Interviewer: The target is a putative two-component response regulator from Caldilinea.

Target sequence: MASPNKTVLILDADEATRDLYRRGLGQSFTVMTAATEQDAWRIIESAPIDGLVLEPESLEDEAWGFIVRLRALERYRNLPIILCSTLDARRRGAELGATAYLIKPVTPEMLNRTLHNALQAGASLTER

Starting minibinder: PTLEEYFREYRRLAEKTPDPDELLRRIREKIEAEKDEEAKEELRWLYQQYRKMAIRRARRRRRR

Folding the sequences together gives this model.
């Protein structure tokens, strides 16, 4: 009964985007979604996650603080974080310690590829 | 057509159409013409993404 799929949390205030990503990523990942920081913490406290997809605009001025608090937890110090933003702010993304920065619109296919790359770095020692 | 195909088409159009209202109008026309409900929902999602971007660009130009 064990599912080996990695668990990804999508934090985006837009319900249509959460629904689209849940459907598009669900074949490859266990997908959890949150509209707010409060909902995200509730999910994180209930189950471990393996990656975060965050729209910084959904947290307005609190995106940095959220990432810092999350990485202060030992389990998540090196958590892969993918930022999806309407702004081209790759410099700020790097300052927030993002694993990847994607400019919206971001399709589920683009996100799926990015997540696979970010979550599989050093995660498997699969032999040839 | 899939969402990836629509995305590529409208990305090219956005590069050639500097007026965001024209881009949004073209996507809306496609939504109205589309018969497949799943494709319509995908196009509506894409429309909202470009609309959000257009609103943000307009706010940056019109600071008080």
């Amino acid at each position: 009964m064990a599912s080996p799929n990695k668990t990804v949390l999508i934090l985006d205030a837009d319900e249509a985007t959460r629904d689209l990503y849940r459907r598009g990523l669900g074949q490859s990942f266990t997908v959890m979604t949150a509209a707010t920081e409060q909902d995200a913490w509730r999910i994180i406290e209930s189950a471990p996650i393996d990656g975060l997809v965050l729209e910084p605009e959904s947290l307005e001025d609190e995106a940095w603080g959220f990432i810092v608090r999350l990485r202060a937890l030992e389990r998540y110090r090196n958590l892969p974080i993918i930022l999806c933003s309407t702004l081209d702010a790759r410099r700020r993304g790097a300052e927030l310690g993002a694993t990847a920065y994607l400019i919206k619109p971001v399709t589920p296919e683009m996100l799926n590829r990015t997540l696979h790359n970010a979550l599989q770095a050093g995660a498997s020692l699969t032999e040839r | 057509p899939t969402l990836e195909e629509y995305f590529r088409e409208y990305r090219r159009l956005a590069e050639k159409t500097p007026d965001p209202d024209e881009l949004l109008r073209r996507i809306r026309e496609k939504i109205e013409a589309e018969k497949d409900e799943e494709a319509k929902e995908e196009l509506r999602w894409l429309y909202q993404q470009y609309r959000k971007m257009a609103i943000r660009r307009a706010r940056r130009r019109r600071r008080r």

Designer: All the structures and binding effects here are computed predictions, not laboratory measurements.

Interviewer: The first mutant has asparagine in place of Glu4, in the binder's first helix, and histidine in place of Arg56, in its third. Glu4 hydrogen-bonds to the target's Thr107 and rests against Glu109, while Arg56 lies on the target's Leu87. How does it fare?

Designer: It is a better predicted binder and becomes the working design. Asn4 gives up the Thr107 bond but stays against Glu109, no longer pairing two negative charges. His56 meets the target's Glu57 and Thr86, hydrogen-bonding to the latter. Either charge relief or the new bond could help, but the mutations come together, so neither can take the credit.

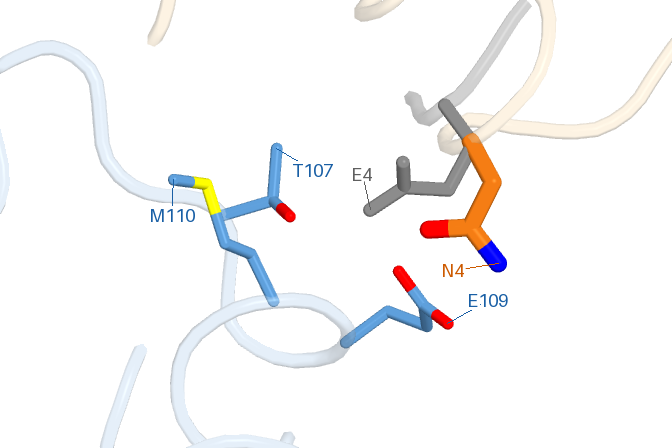
Asparagine in place of Glu4 near the target's Thr107, Glu109 and Met110, with the old side chain gray, the new one orange and target residues blue. Here and below, any dashes link polar atoms that lie close in one sampled model; the text follows the consensus of the predictions, so the two can differ.

Interviewer: What about glutamine in place of Phe7? That first-helix ring sits against the target's Pro105, Thr107 and Met110.

Designer: It scores about level with the working design, so Phe7 stays. Gln7 still reaches Pro105 and Thr107, though not Met110, which suggests that neither the ring nor the methionine contact is essential.

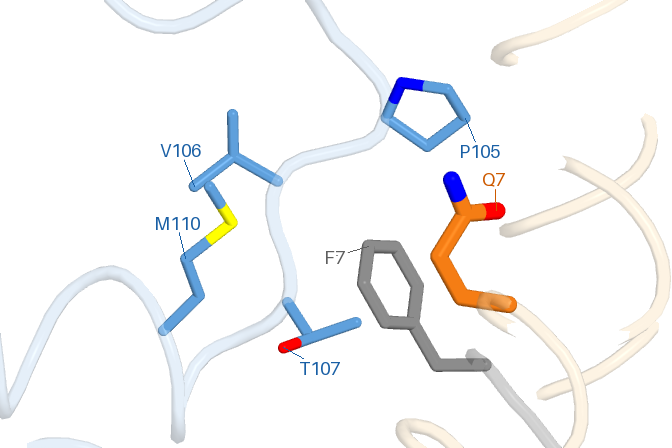
Glutamine in place of Phe7, with the target's Pro105, Val106, Thr107 and Met110.

Interviewer: In the third helix, Arg57 only grazes the target's Thr86, Leu87 and Ile103. What does methionine in its place do?

Designer: It is predicted to weaken binding sharply, and the mutant has no reliable placement on the target. Methionine keeps a long, flexible chain but lacks arginine's charge and hydrogen-bond donors. Those may matter, although such faint contacts don't explain so large a loss.

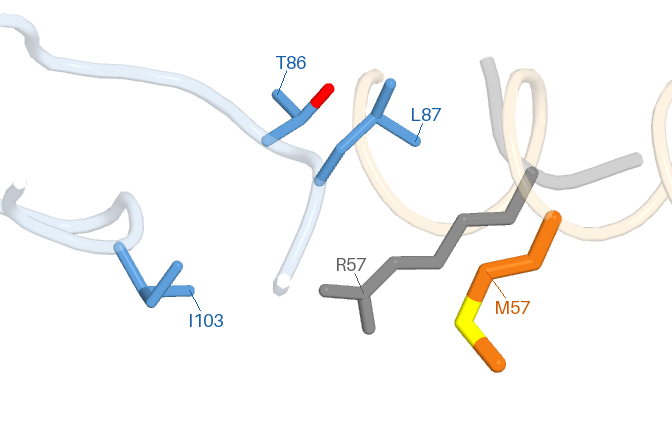
Methionine in place of Arg57, with the target's Thr86, Leu87 and Ile103.

Interviewer: Take lysine in place of Asn4 together with histidine in place of Lys52. Asn4 leans on the target's Glu109, and Lys52, in the third helix, just brushes the target's Asp14.

Designer: The pair scores far below the working design, with no trustworthy arrangement of the complex. Lysine near a glutamate looks attractive on paper, while histidine largely removes a positive charge near an aspartate. I can't tell which mutation does the damage.

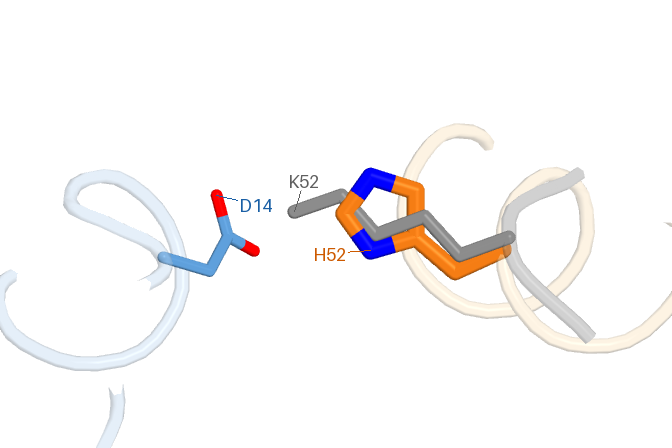
Histidine in place of Lys52 near the target's Asp14, with the mutant laid onto the earlier design's pose.

Interviewer: And leucine in place of Gln49? This third-helix glutamine hydrogen-bonds to the target's Thr17 and lies against Pro105.

Designer: That is a much poorer predicted binder, and its position on the target becomes uncertain. Leucine could offer the proline a nonpolar surface, but its side chain cannot hydrogen-bond to Thr17. The site probably needs glutamine's polar tip.

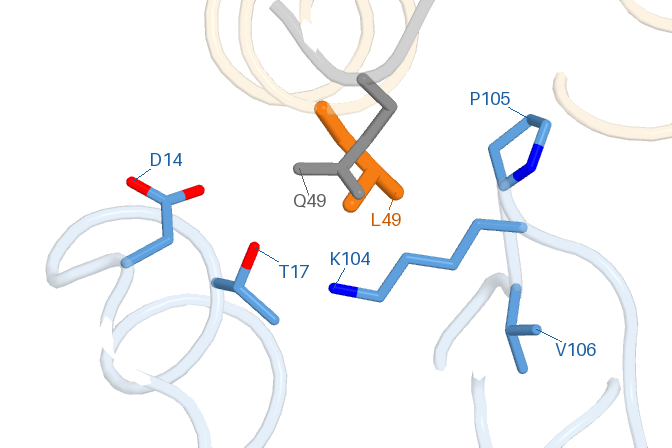
Leucine in place of Gln49, laid onto the earlier design's pose, with the target's Asp14, Thr17, Lys104, Pro105 and Val106.

Interviewer: Near the start of the first helix, Leu3 makes only glancing contact with the target's Pro108. What happens with proline in its place?

Designer: Predicted binding weakens greatly, leaving no dependable model of the complex. The light contact hardly accounts for that. Proline restricts the backbone and has less nonpolar reach than leucine, so it may change how this end of the helix meets the target.

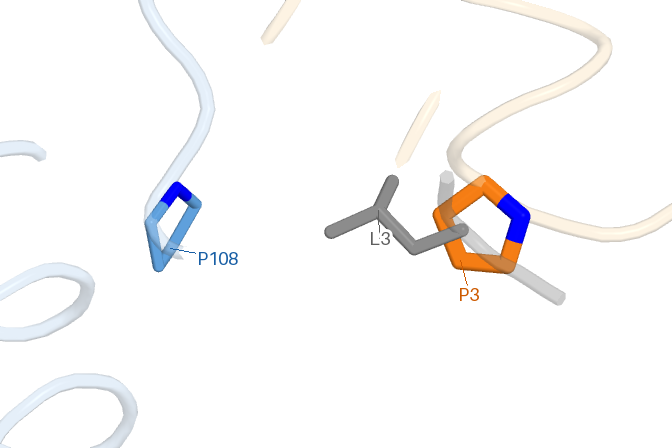
Proline in place of Leu3, with the target's Pro108.

Interviewer: Suppose we put lysine in place of Gln49, the residue bonded to the target's Thr17 and touching Pro105.

Designer: It scores far below the working design, again without a convincing placement. Lysine can donate hydrogen bonds, so polarity alone seems insufficient. With leucine also faring badly, I infer that the site favors the length and geometry of glutamine's neutral amide, which can both donate and accept.

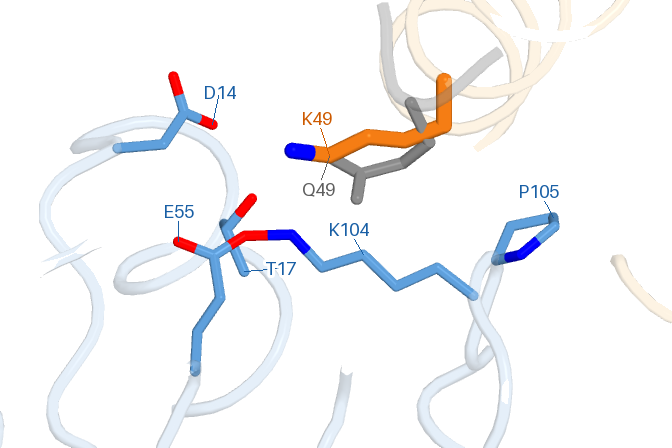
Lysine in place of Gln49, with the target's Asp14, Thr17, Glu55, Lys104 and Pro105.

Interviewer: Glu41, in the third helix, forms a salt bridge with the target's Arg23. How does tyrosine in its place compare?

Designer: Predicted binding is essentially unchanged, and Glu41 is retained. Tyr41 lies against Arg23 and hydrogen-bonds to the target's Asp19, while the binder's Glu38 takes up a salt bridge with Arg23. One set of interactions seems to stand in for the other.

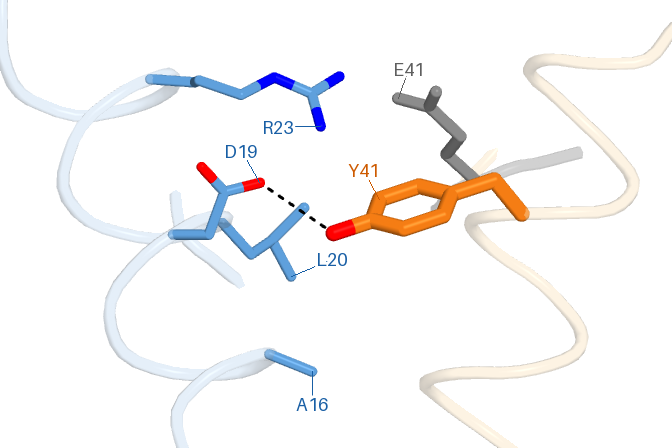
Tyrosine in place of Glu41, with the target's Ala16, Asp19, Leu20 and Arg23.

Interviewer: Now glutamine in place of Leu3, plus leucine in place of Phe7. Leu3 skims the target's Pro108, and Phe7 covers Pro105, Thr107 and Met110.

Designer: This is a far poorer predicted binder, with no settled position on the target. The first helix loses both a nonpolar side chain and a ring. The earlier tolerance of Gln7 and the result with Pro3 make me suspect position 3, but neither of these mutations appears alone.

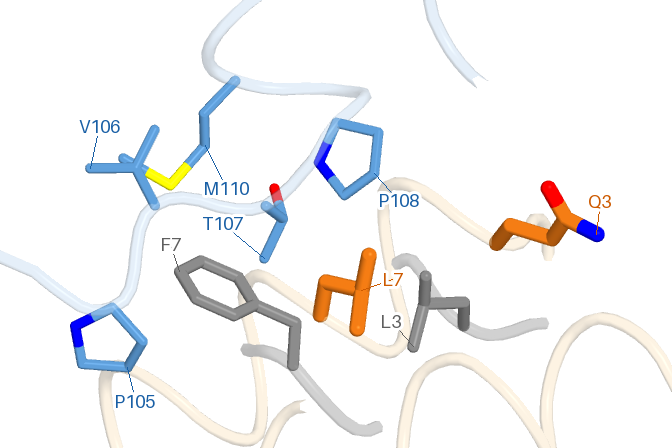
Glutamine in place of Leu3 and leucine in place of Phe7, with the target's Pro105, Val106, Thr107, Pro108 and Met110.

Interviewer: What about aspartate in place of Asn4, which rests on the target's Glu109?

Designer: It is predicted to weaken binding, so Asn4 stays. Asp4 touches Glu109 and gains a hydrogen bond to the target's Thr107, much like the original glutamate. Aspartate and asparagine are almost the same shape, so the likely cause is repulsion from Glu109, outweighing the added bond.

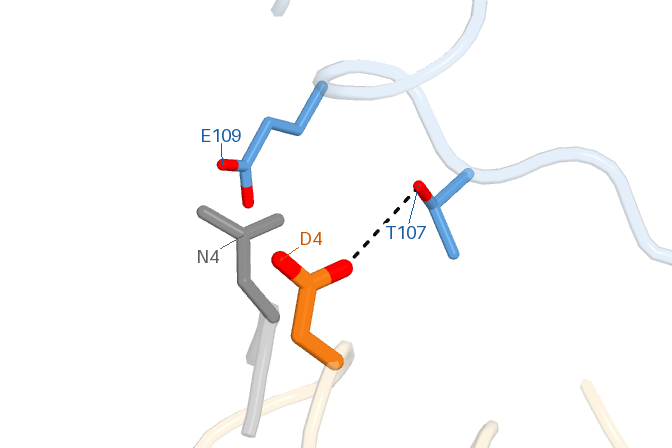
Aspartate in place of Asn4, with the target's Thr107 and Glu109.

Interviewer: Consider tyrosine in place of Lys52, which has just a fleeting contact with the target's Asp14.

Designer: It scores above the working design and is carried forward. Tyr52 both lies against Asp14 and hydrogen-bonds to it. A rigid ring tipped with a hydroxyl probably engages that loop residue more steadily than a flexible lysine does, even without an opposite charge.

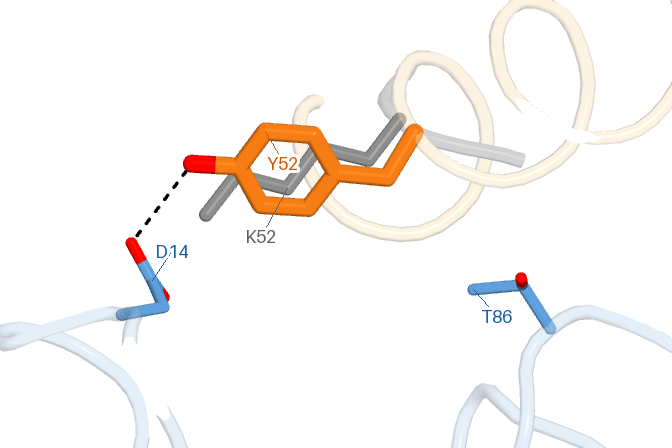
Tyrosine in place of Lys52, with the target's Asp14 and Thr86.

Interviewer: And tyrosine in place of Phe7, on the target's Pro105, Thr107 and Met110?

Designer: The mutant is a comparable predicted binder, and we keep phenylalanine. Tyr7 touches the same residues, and its hydroxyl finds no new partner on the target. There appears to be room for the extra group but no reward for it.

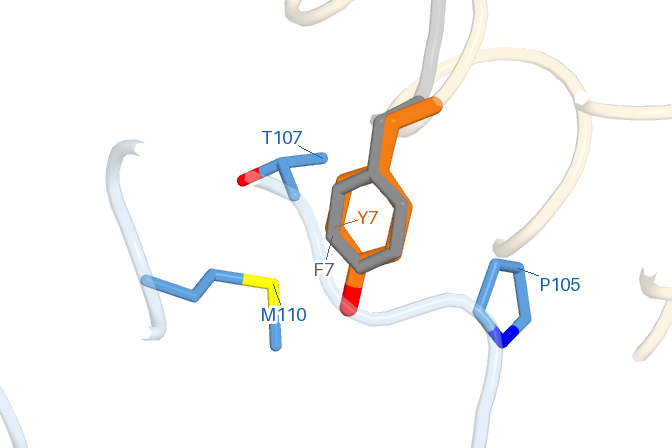
Tyrosine in place of Phe7, with the target's Pro105, Thr107 and Met110.

Interviewer: Met53, in the third helix, sits against the target's Thr86 and Lys104. What does arginine in its place do?

Designer: It is predicted to strengthen binding and joins the working design. Arg53 keeps the Thr86 contact and hydrogen-bonds to the backbone of Lys104. Arginine beside lysine might sound repulsive, but a backbone carbonyl can accept a hydrogen bond whatever its side chain carries. The long arginine probably preserves methionine's packing while adding that anchor.

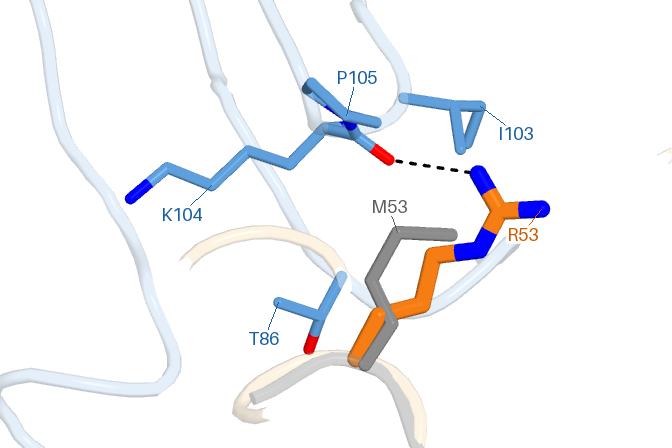
Arginine in place of Met53, with the target's Thr86, Ile103, Lys104 and Pro105.

Interviewer: Pro18 lies in a binder loop and has no lasting contact with the target. What about glutamate in its place?

Designer: The two score about the same, so the proline remains. Glu18 also stays clear of the target, which probably explains the indifference. Elsewhere, the binder's Leu3 loses its contact with the target's Leu20, at no evident cost.

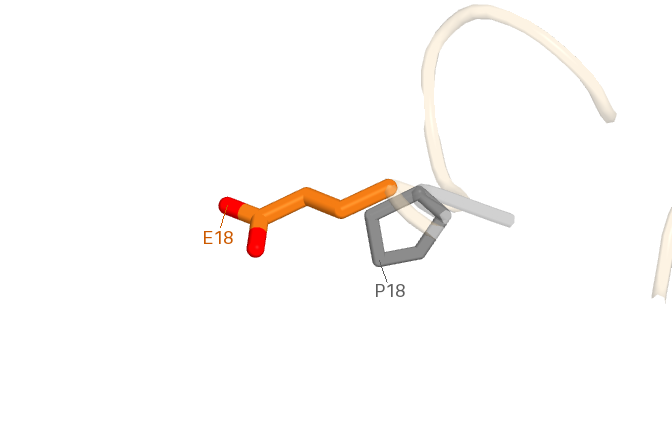
Glutamate in place of Pro18, with no target residue close enough to be drawn.

Interviewer: How about phenylalanine in place of Tyr50, a third-helix ring that rests on the target's Pro105?

Designer: That is a poorer predicted binder. Phe50 still meets Pro105, while the binder's Leu3 slips off the target's Leu20. The same slip is harmless in the Glu18 mutant, so the contacts don't explain the drop. The tyrosine hydroxyl may help position the ring or support the binder's own fold.

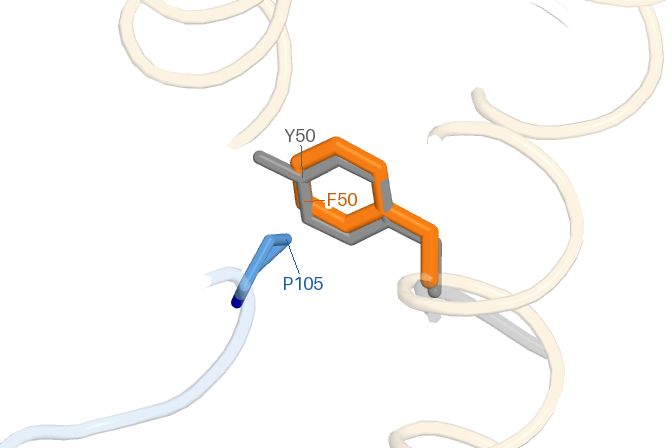
Phenylalanine in place of Tyr50, with the target's Pro105.

Interviewer: With Tyr52 and Arg53 now present, what comes of leucine in place of Gln49? The glutamine still bonds to the target's Thr17 and touches Pro105.

Designer: It scores far below the working design, and the complex is again poorly defined. The new hydrogen bonds farther along the helix apparently cannot make up for losing the amide at Thr17.

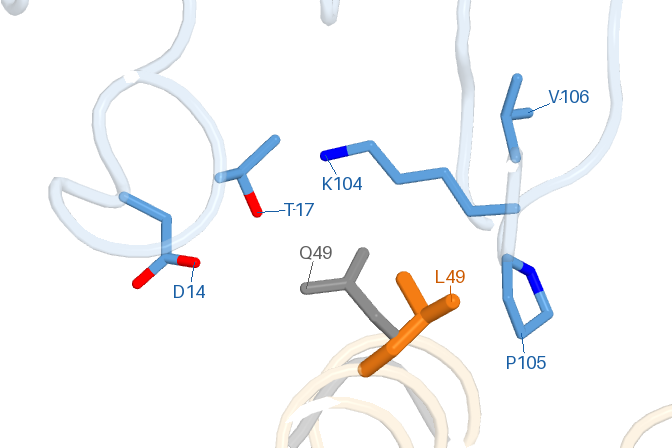
Leucine in place of Gln49, laid onto the earlier design's pose, with the target's Asp14, Thr17, Lys104, Pro105 and Val106.

Interviewer: Its neighbor Gln48 makes no consistent contact with the target. What about lysine in its place?

Designer: It is predicted to weaken binding greatly. Lys48 doesn't engage the target either, but the binder's Tyr52 leaves Asp14 altogether and moves against the target's Thr86, while His56 loses its packing there. Position 48 is one helical turn from Tyr52, so the lysine may disturb that ring and, through it, the histidine. A residue can matter without touching the target.

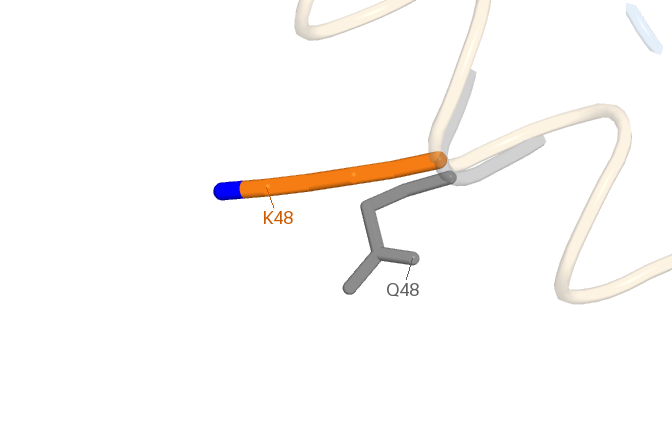
Lysine in place of Gln48, with no target residue close enough to be drawn.

Interviewer: Take histidine in place of Phe7 along with leucine in place of Gln49. Phe7 contacts the target's Pro105, Thr107 and Met110, and Gln49 contacts Thr17 and Pro105.

Designer: The combination is a much poorer predicted binder, with no credible placement. Leu49 alone does the same in this working design, so it is enough to account for the result. We learn only that His7 doesn't rescue it.

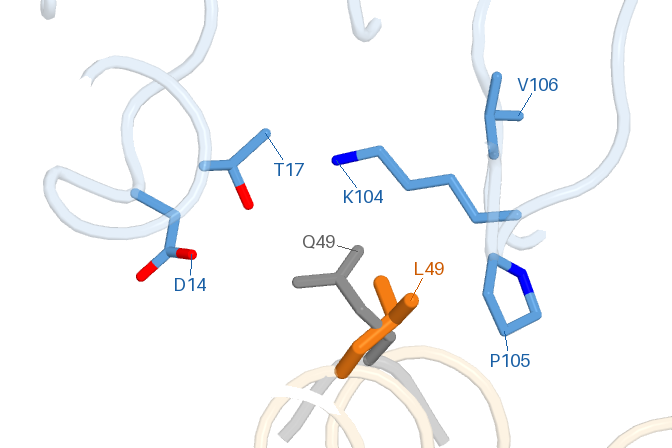
Leucine in place of Gln49 in the double mutant, laid onto the earlier design's pose, with the target's Asp14, Thr17, Lys104, Pro105 and Val106.

Interviewer: Leu46, in the third helix, nestles against the target's Pro105. How does histidine in its place fare?

Designer: It scores far below the working design, and where it sits on the target is unclear. Proline's ring offers a nonpolar surface that suits leucine. A flat, polar histidine probably fits poorly there and may also upset the packing between the binder's helices.

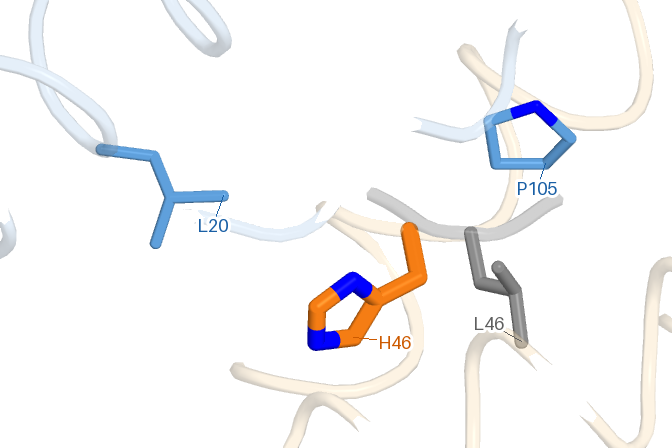
Histidine in place of Leu46, with the target's Leu20 and Pro105.

Interviewer: Which design comes out best overall?

Designer: The one carrying Asn4, Tyr52, Arg53 and His56. It is a far better predicted binder than the starting design, and its interface is modelled with confidence.

Final sequence: PTLNEYFREYRRLAEKTPDPDELLRRIREKIEAEKDEEAKEELRWLYQQYRYRAIHRARRRRRR

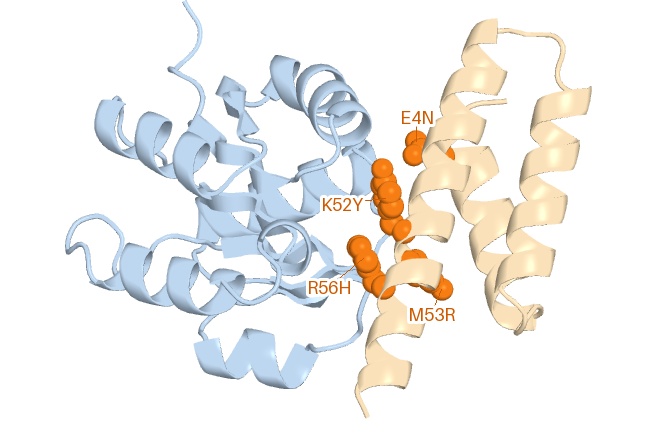
The whole final complex, with the target pale blue, the binder pale orange and side chains that differ from the start as orange spheres.

Interviewer: So what does this target want from a binder?

Designer: The predictions favor surrounding the target's Pro105 with the binder's Phe7, Leu46, Gln49 and Tyr50. They prefer nonpolar leucine at 46, glutamine at 49 to bond with the target's Thr17, and tyrosine over phenylalanine at 50. Position 7 also accepts tyrosine or glutamine. Nearby, the binder's Leu3 meets the target's Leu20, and its Trp45 covers Ala16 and Leu20 while bonding to Thr17, although no mutant tests that tryptophan.

Around this center they favor hydrogen-bonding side chains: neutral Asn4 at the target's Glu109, Tyr52 at Asp14, and Arg53 at the Lys104 backbone. His56 bonds to the target's Thr86, though its contribution is never isolated. Arg57 bonds to the Thr86 backbone in the final model and, with the binder's Arg60, rests on the target's Leu87.

They argue against a negative charge at binder position 4, proline at 3, histidine at 46, leucine or lysine at 49, and methionine at 57. They also favor keeping Gln48 over lysine, probably because that leaves Tyr52 positioned against the target's Asp14.